# A minibinder at the surface of TssJ

The target is the type VI secretion system lipoprotein TssJ from Tistrella, possibly a single domain: MAIVAISLALPLQACSDRPVSDLIGTADRLFSLRFGDSAPDEAEIAILAHKDANPDAEGRASPVVLRFFQLSQPGAFQQADYFALNENPRGVLGGTLIDQGELVMAPGSSRELVFSADQRTRAIGVVAGFRDIDEARWRSLIEVDPYDLEPLQVVIDGTDVTIGLKPED

The starting binder has 66 residues: SELRERLKAIVDEINQNYISLRAFNELIALAKDFDDKEEFRQIIIDRFSDDKEEIKEAMLDWIDSQ

Predicted structure:
């Protein structure tokens, strides 16, 4: 084995020989999971926050926290209480919770991110931390196939959050 | 100064924890009520820990777009 003998192979001059996937993978990621391990595919997700997102009592838009969950089954997520889910997602979702992600969106902003899904993932849930939850549509969910991920879009409009397939035209 | 101390406390809470939606919404409310916007901005820059860069940047972008 060349463990000992080929110290000459130490040079990290391979910086110029970086795999193309590393250069492509410099885009922001929604989850920590990367393509190639237990995540058989990769796709884009666009996140759009309308300028009226997350208004206060005076109608002024505000930045909003988004939480994302990769789920093996959707049921626990769809039945969860907002505060219980926010405070103890692991306890509420139990074994259905595969991975979590979060980010903050300013009103009127948009981001394009990359994500990979675990081979066990069957749904992605999103929760928006709206200031007025009582009348908000604060969660949304889409079923996915981790072996054939499609580009996704999340839209925050007022006190509504939705996740769906990214429109093509 | 009371708002200043509350702002520092809420940033400390966010630094120590997984992002609490309650704490974040309180941060937004403080931003709107804080008299000295330049001081608010400075506290955000100085006090958020490095592992909270995304929330810090979103807050700064929002403050600067006001």
């Amino acid at each position: 084995m060349a463990i000992v003998a080929i110290s000459l192979a130490l040079p990290l001059q391979a910086c110029s020989d970086r795999p193309v996937s590393d250069l492509i993978g410099t885009a922001d990621r929604l989850f920590s999971l990367r393509f190639g391990d237990s995540a058989p595919d990769e796709a884009e997700i666009a996140i759009l926050a309308h300028k009226d997102a997350n208004p206060d009592a005076e109608g002024r838009a505000s930045p909003v926290v988004l939480r994302f969950f990769q789920l093996s089954q959707p049921g626990a997520f769809q039945q969860a209480d907002y505060f219980a889910l926010n405070e103890n997602p692991r306890g509420v979702l139990g074994g259905t919770l595969i991975d979590q992600g979060e980010l903050v969106m300013a009103p009127g902003s948009s981001r394009e991110l990359v994500f990979s899904a675990d081979q066990r993932t069957r749904a992605i849930g999103v929760v928006a931390g709206f200031r007025d939850i009582d009348e908000a549509r604060w969660r949304s969910l889409i079923e996915v196939d981790p072996y054939d991920l499609e580009p996704l879009q999340v839209v925050i409009d007022g006190t509504d959050v939705t996740i769906g397939l990214k429109p093509e035209d | 100064s009371e708002l200043r101390e509350r702002l520092k406390a809420i940033v400390d809470e966010i630094n120590q924890n997984y992002i609490s939606l309650r704490a974040f919404n309180e941060l937004i409310a403080l931003a709107k009520d804080f008299d000295d916007k330049e001081e608010f901005r400075q506290i955000i820059i100085d006090r958020f820990s490095d592992d909270k860069e995304e929330i810090k940047e979103a807050m700064l972008d929002w403050i600067d777009s006001q």

The site combines nonpolar target residues, including Pro63, Val65 and Val104, with charged ones such as Arg67, Glu102, Arg111 and Arg131. The binder meets them with helices 2 and 4 and a loop.

All structures and outcomes here come from computation, not experiment. Each candidate is built from and compared with the baseline, the best design so far.

## Helix 2 and its neighbours

Binder Asn25 only grazes target Gly129 and Arg131. With alanine in its place, does predicted binding go up, go down or stay flat?

Flat, so the baseline stays. Alanine rests against Arg131, while binder Tyr18 loses target Arg67. The asparagine seems dispensable.

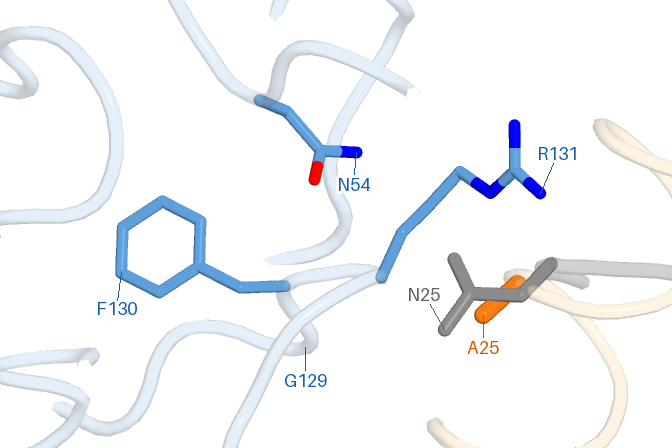
Alanine (orange) replaces Asn25 (gray) near target Gly129 and Arg131 (blue). Only one of the repeated predictions is pictured each time, with dashes for its possible hydrogen bonds; some don't hold up in repeat predictions, and the text doesn't count them.

Binder Tyr18 hydrogen-bonds to target Arg67 and Gln100, and binder Leu21 lies against target Val65, Tyr82, Asn86 and Gly129. Should we expect improvement from glycine in place of Tyr18 and glutamine in place of Leu21?

Yes, a large gain is predicted, and both mutations enter the baseline. Glycine makes no lasting contact, but glutamine hydrogen-bonds to Arg67 and the Gly129 backbone. An amide may suit this partly polar spot, or glycine may relax the loop; their effects cannot be separated.

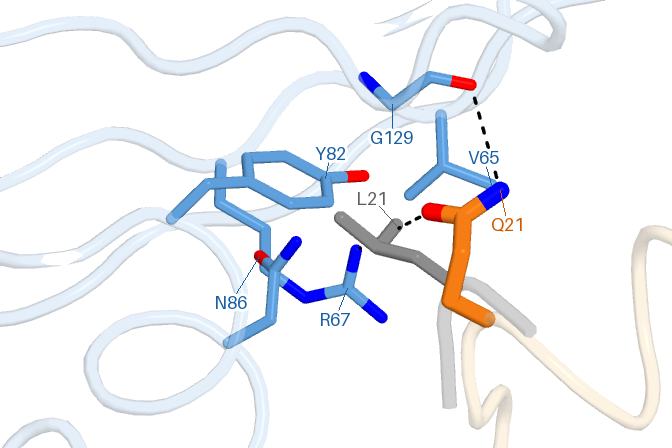
Glutamine replaces Leu21 near target Val65, Arg67 and Gly129.

Binder Phe24 covers target Pro63, Val64, Val65 and Val104, while binder Gln66 has no stable partner. Is it true that alanine in place of Phe24 and tyrosine in place of Gln66 would impair recognition?

True, predicted recognition falls sharply. Alanine merely brushes Val65, and tyrosine grazes target Arg60. Uncovering the nonpolar patch is the likely cost, though neither mutation is tested alone.

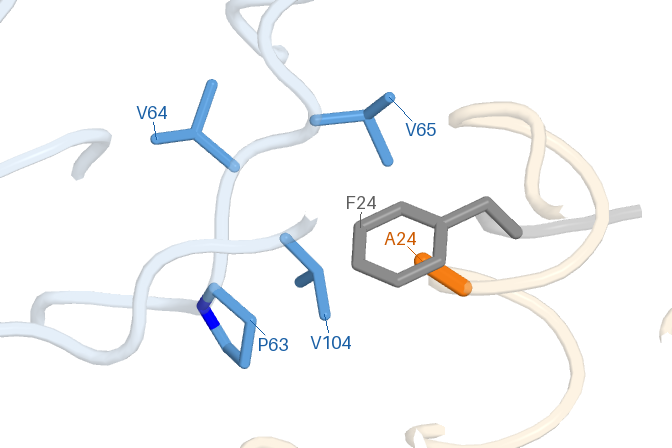
Alanine replaces Phe24 beside target Pro63, Val64, Val65 and Val104.

## The two helices around target Val104

Binder Lys32 forms a salt bridge with target Asp56 and a hydrogen bond with Ser62; binder Ala58 sits against target Val104. With leucine in place of Lys32 and arginine in place of Ala58, is binding up, down or flat?

Far down, by prediction, and the complex cannot be modelled reliably. Lost charge pairing, crowding at Val104 or both could be responsible.

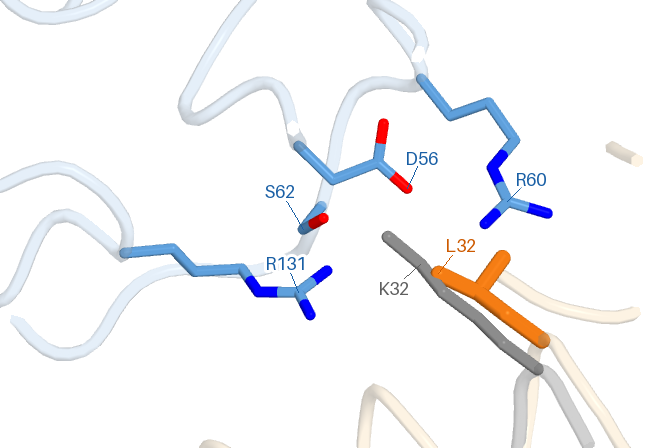
Leucine replaces Lys32, shown with target Asp56, Ser62 and Arg131.

Binder Ile19 touches target Glu102 and hydrogen-bonds through its backbone to target Arg67, while Phe24 fills the nonpolar patch. Would glutamate in place of Ile19 and tryptophan in place of Phe24 improve the binder?

No, expect a steep decline, with no dependable binding arrangement. Glutamate may repel Glu102, and tryptophan may be too large for the patch.

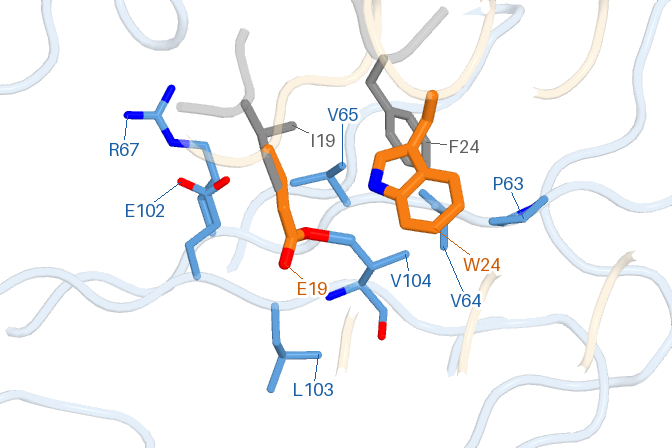
Glutamate and tryptophan replace Ile19 and Phe24, shown with target Val65, Arg67 and Glu102.

Binder Ile55 leans on target Val104. Phenylalanine in place of Ile55 would impair recognition: true?

True, and the predicted loss is large. The ring still meets Val104, but binder Gln21 trades its hydrogen bond with target Arg67 for one with Tyr82, and binder Ile19 leaves target Glu102. The added bulk probably disturbs the wider fit.

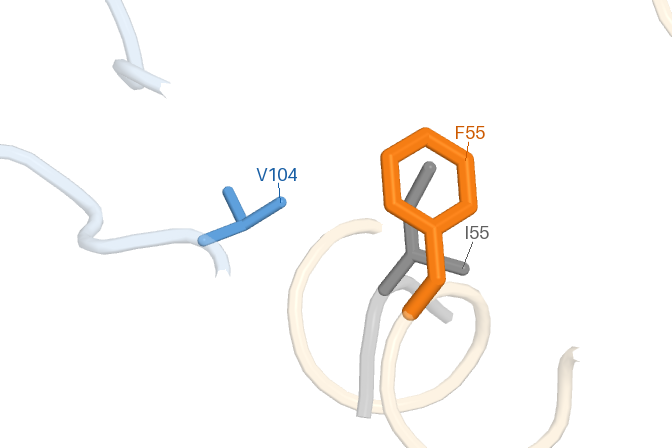
Phenylalanine replaces Ile55 beside target Val104.

Binder Phe24 lies on the target's proline and valines, and binder Gln66 lacks a steady contact. Where does binding go with tyrosine in place of Phe24 and asparagine in place of Gln66: up, down or nowhere?

Sharply down in the prediction, which yields no trustworthy placement. Burying a hydroxyl on a nonpolar surface may be costly, although the asparagine could contribute.

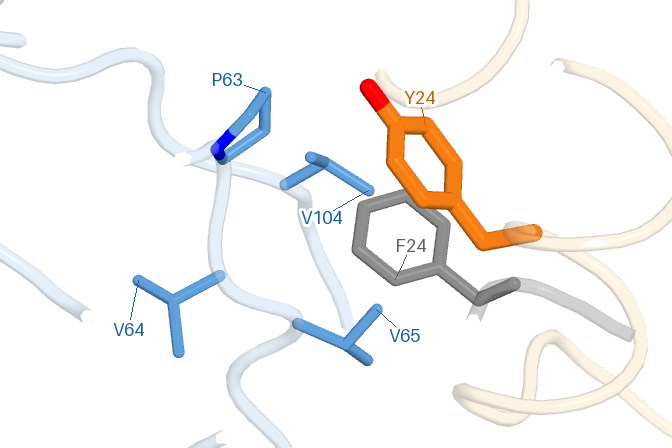
Tyrosine replaces Phe24, shown with target Pro63, Val65 and Val104.

Binder Ala58 nestles against target Val104. Should glutamine in its place help?

No, a large decline is expected. Glutamine reaches target Leu103 and hydrogen-bonds to the Val104 backbone, but the binder shifts, and its Gln21 loses the bonds to target Arg67 and Gly129. A small side chain here probably lets the helices seat properly.

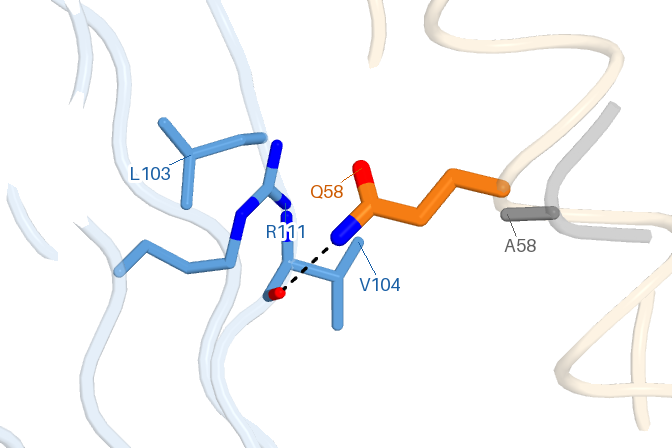
Glutamine replaces Ala58 near target Leu103 and Val104, with the old binder laid onto the new pose.

## The Arg131 edge and helix 4

Binder Ile28 touches target Pro63. Is it true that leucine in place of Ile28 would harm recognition?

Not true; predicted recognition improves, and this candidate becomes the baseline. Leucine keeps Pro63 and also reaches target Arg131. Binder Lys32 moves away from that like charge, gives up target Ser62, and switches its salt bridge from Asp56 to Glu58. Leucine's different branching seems to fit this edge better.

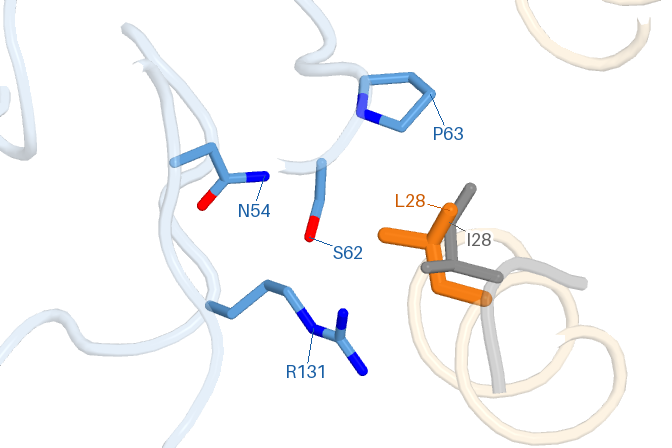
Leucine replaces Ile28 near target Pro63 and Arg131.

Binder Ala29 scarcely reaches target Arg131. Does glutamate in place of Ala29 send binding up, send it down or leave it flat?

Predicted binding is flat, so alanine stays. Glutamate forms a salt bridge with Arg131, but binder Lys32 again lies near that arginine. Repulsion, or the cost of shedding water, may cancel the benefit.

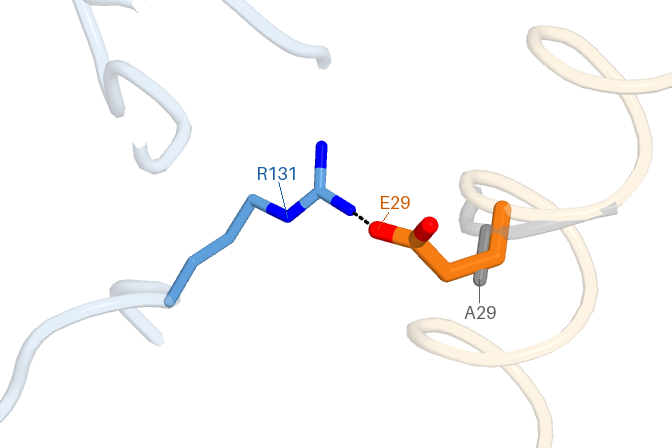
Glutamate replaces Ala29 beside target Arg131.

In this baseline, binder Ala29 and Ile55 only skim target Arg131 and Val104, respectively. Can we expect a gain from valine in place of Ala29 and phenylalanine in place of Ile55?

No, expect a large drop. Valine still just grazes Arg131; phenylalanine presses on Val104, and binder Ile19 again loses target Glu102. Given its earlier result alone, phenylalanine is the likelier cause.

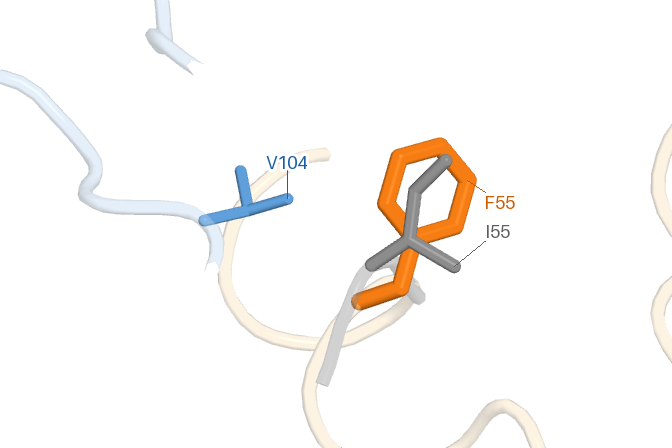
Phenylalanine replaces Ile55 next to target Val104.

Binder Asn25 brushes target Arg131, and binder Ala58 rests on target Val104. Aspartate in place of Asn25 and isoleucine in place of Ala58 would impair recognition: true?

True, severely so in the prediction. Aspartate finds no steady partner. Isoleucine contacts target Pro63, Val104 and Ala106, while binder Trp62 loses target Pro107. Crowding at position 58 is plausible again, but is not isolated here.

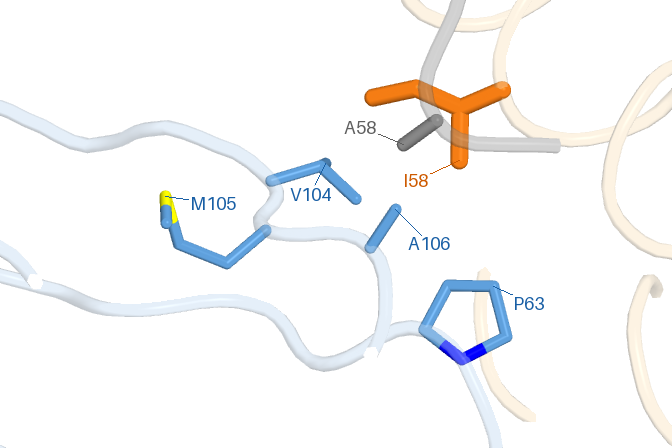
Isoleucine replaces Ala58 near target Pro63, Val104 and Ala106.

## The polar rim and the Pro63 patch

Binder Gln21 hydrogen-bonds to the backbone of target Gly129, and binder Asp61 touches target Ala106. With methionine in place of Gln21 and glutamate in place of Asp61, is binding up, down or flat?

Down, by a wide predicted margin. Glutamate keeps Ala106, and methionine spreads over target Val65, Arg67, Asn86, Val127 and Gly129. Binder Asn25 now bonds to Gly129, but binder Ile19 loses its backbone bond to Arg67. Broader packing may be a poor substitute for glutamine's polar fit, though either mutation could matter.

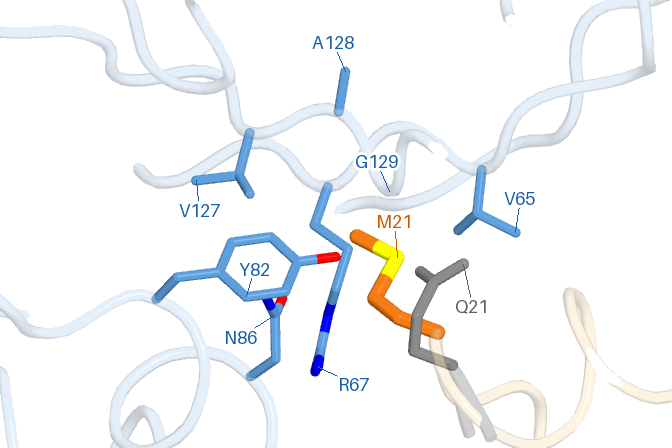
Methionine replaces Gln21 among target Val65, Arg67, Asn86 and Gly129.

Binder Leu28 lies against target Pro63 and Arg131, and binder Glu54 pairs with target Arg111. Should aspartate in place of both Leu28 and Glu54 improve things?

No, a major decline is predicted. Each aspartate forms a salt bridge with its neighbouring arginine, yet position 28 loses Pro63 and the binder shifts, dropping its hydrogen bonds to target Arg67 and Gly129. Charge pairing may not repay the lost packing, and the shorter acid at 54 may also pull on the fit.

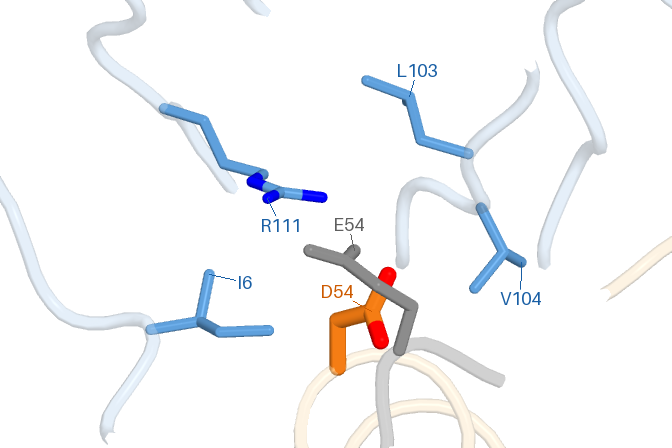
Aspartate replaces Glu54 near target Leu103 and Arg111.

Binder Phe24 spans target Pro63, Val64, Val65 and Val104. Is it true that glutamine in its place would weaken recognition?

True, predicted recognition is far weaker, and no credible complex emerges. This lone mutation suggests that a polar amide cannot stand in for the ring.

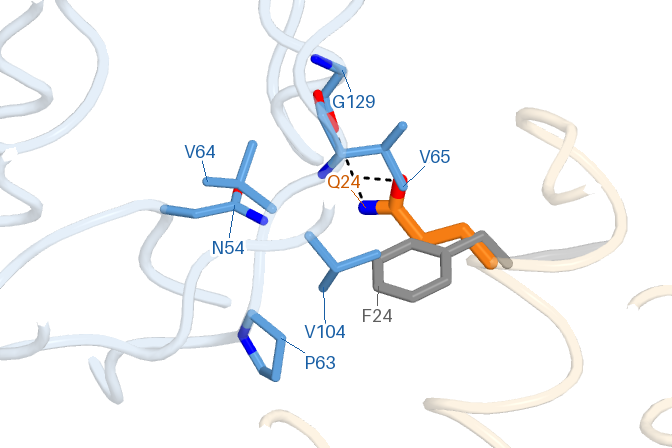
Glutamine replaces Phe24, shown with target Pro63, Val64, Val65 and Val104.

Binder Leu28 contacts target Pro63 and Arg131. Up, down or flat: how does phenylalanine in its place affect binding?

Down, and steeply, in the prediction. The ring keeps both partners and adds target Ser62, but binder Ile19 and Gln21 lose their hydrogen bonds to target Arg67 and Gly129. Its bulk probably unsettles those anchors.

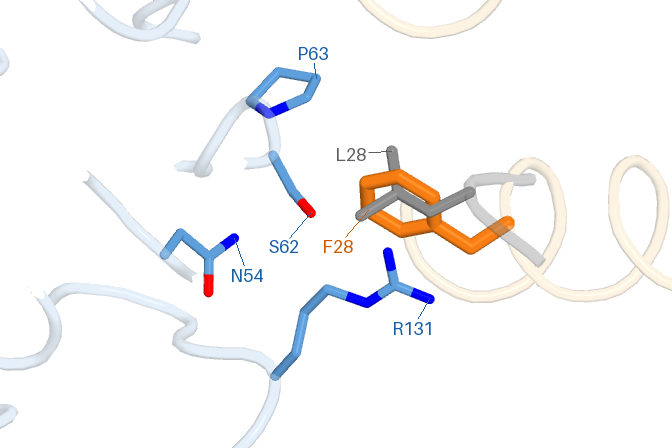
Phenylalanine replaces Leu28 near target Ser62, Pro63 and Arg131.

## The whole interface

The best design carries Gly18, Gln21 and Leu28, has a confidently modelled interface, and is predicted to bind far better than the start: SELRERLKAIVDEINQNGISQRAFNELLALAKDFDDKEEFRQIIIDRFSDDKEEIKEAMLDWIDSQ

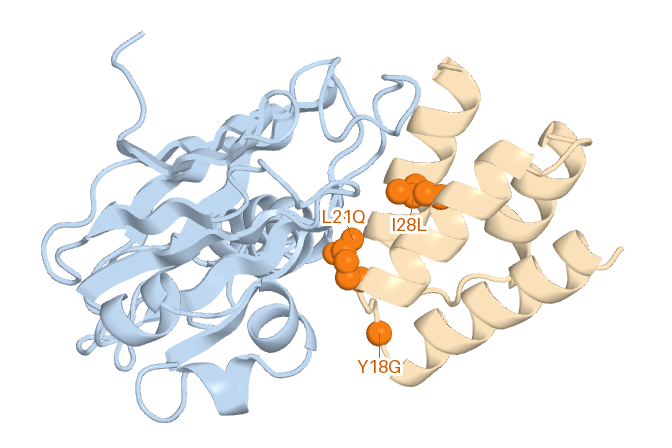
The final complex shows the target in pale blue, the binder in pale orange and the changed side chains as orange spheres.

What does this target want from a binder?

At the centre, the predictions favor Phe24 on the target's proline and valine patch, with a medium-sized leucine at 28 reaching target Pro63 and Arg131. On helix 4, they favor a small Ala58 against target Val104. Binder Trp62, never varied, covers target Ser62, Pro63 and Pro107.

Around the rim, they favor Gly18 together with Gln21, the amide bonded to target Gly129, and the backbone of binder Ile19 bonded to target Arg67. Binder Lys32 and Glu54 pair with target Glu58 and Arg111, though neither is tested alone.

The predictions argue against replacing Phe24, enlarging Ala58, or putting phenylalanine at 28 or 55. A new local contact seems worth little when it disturbs the fit elsewhere.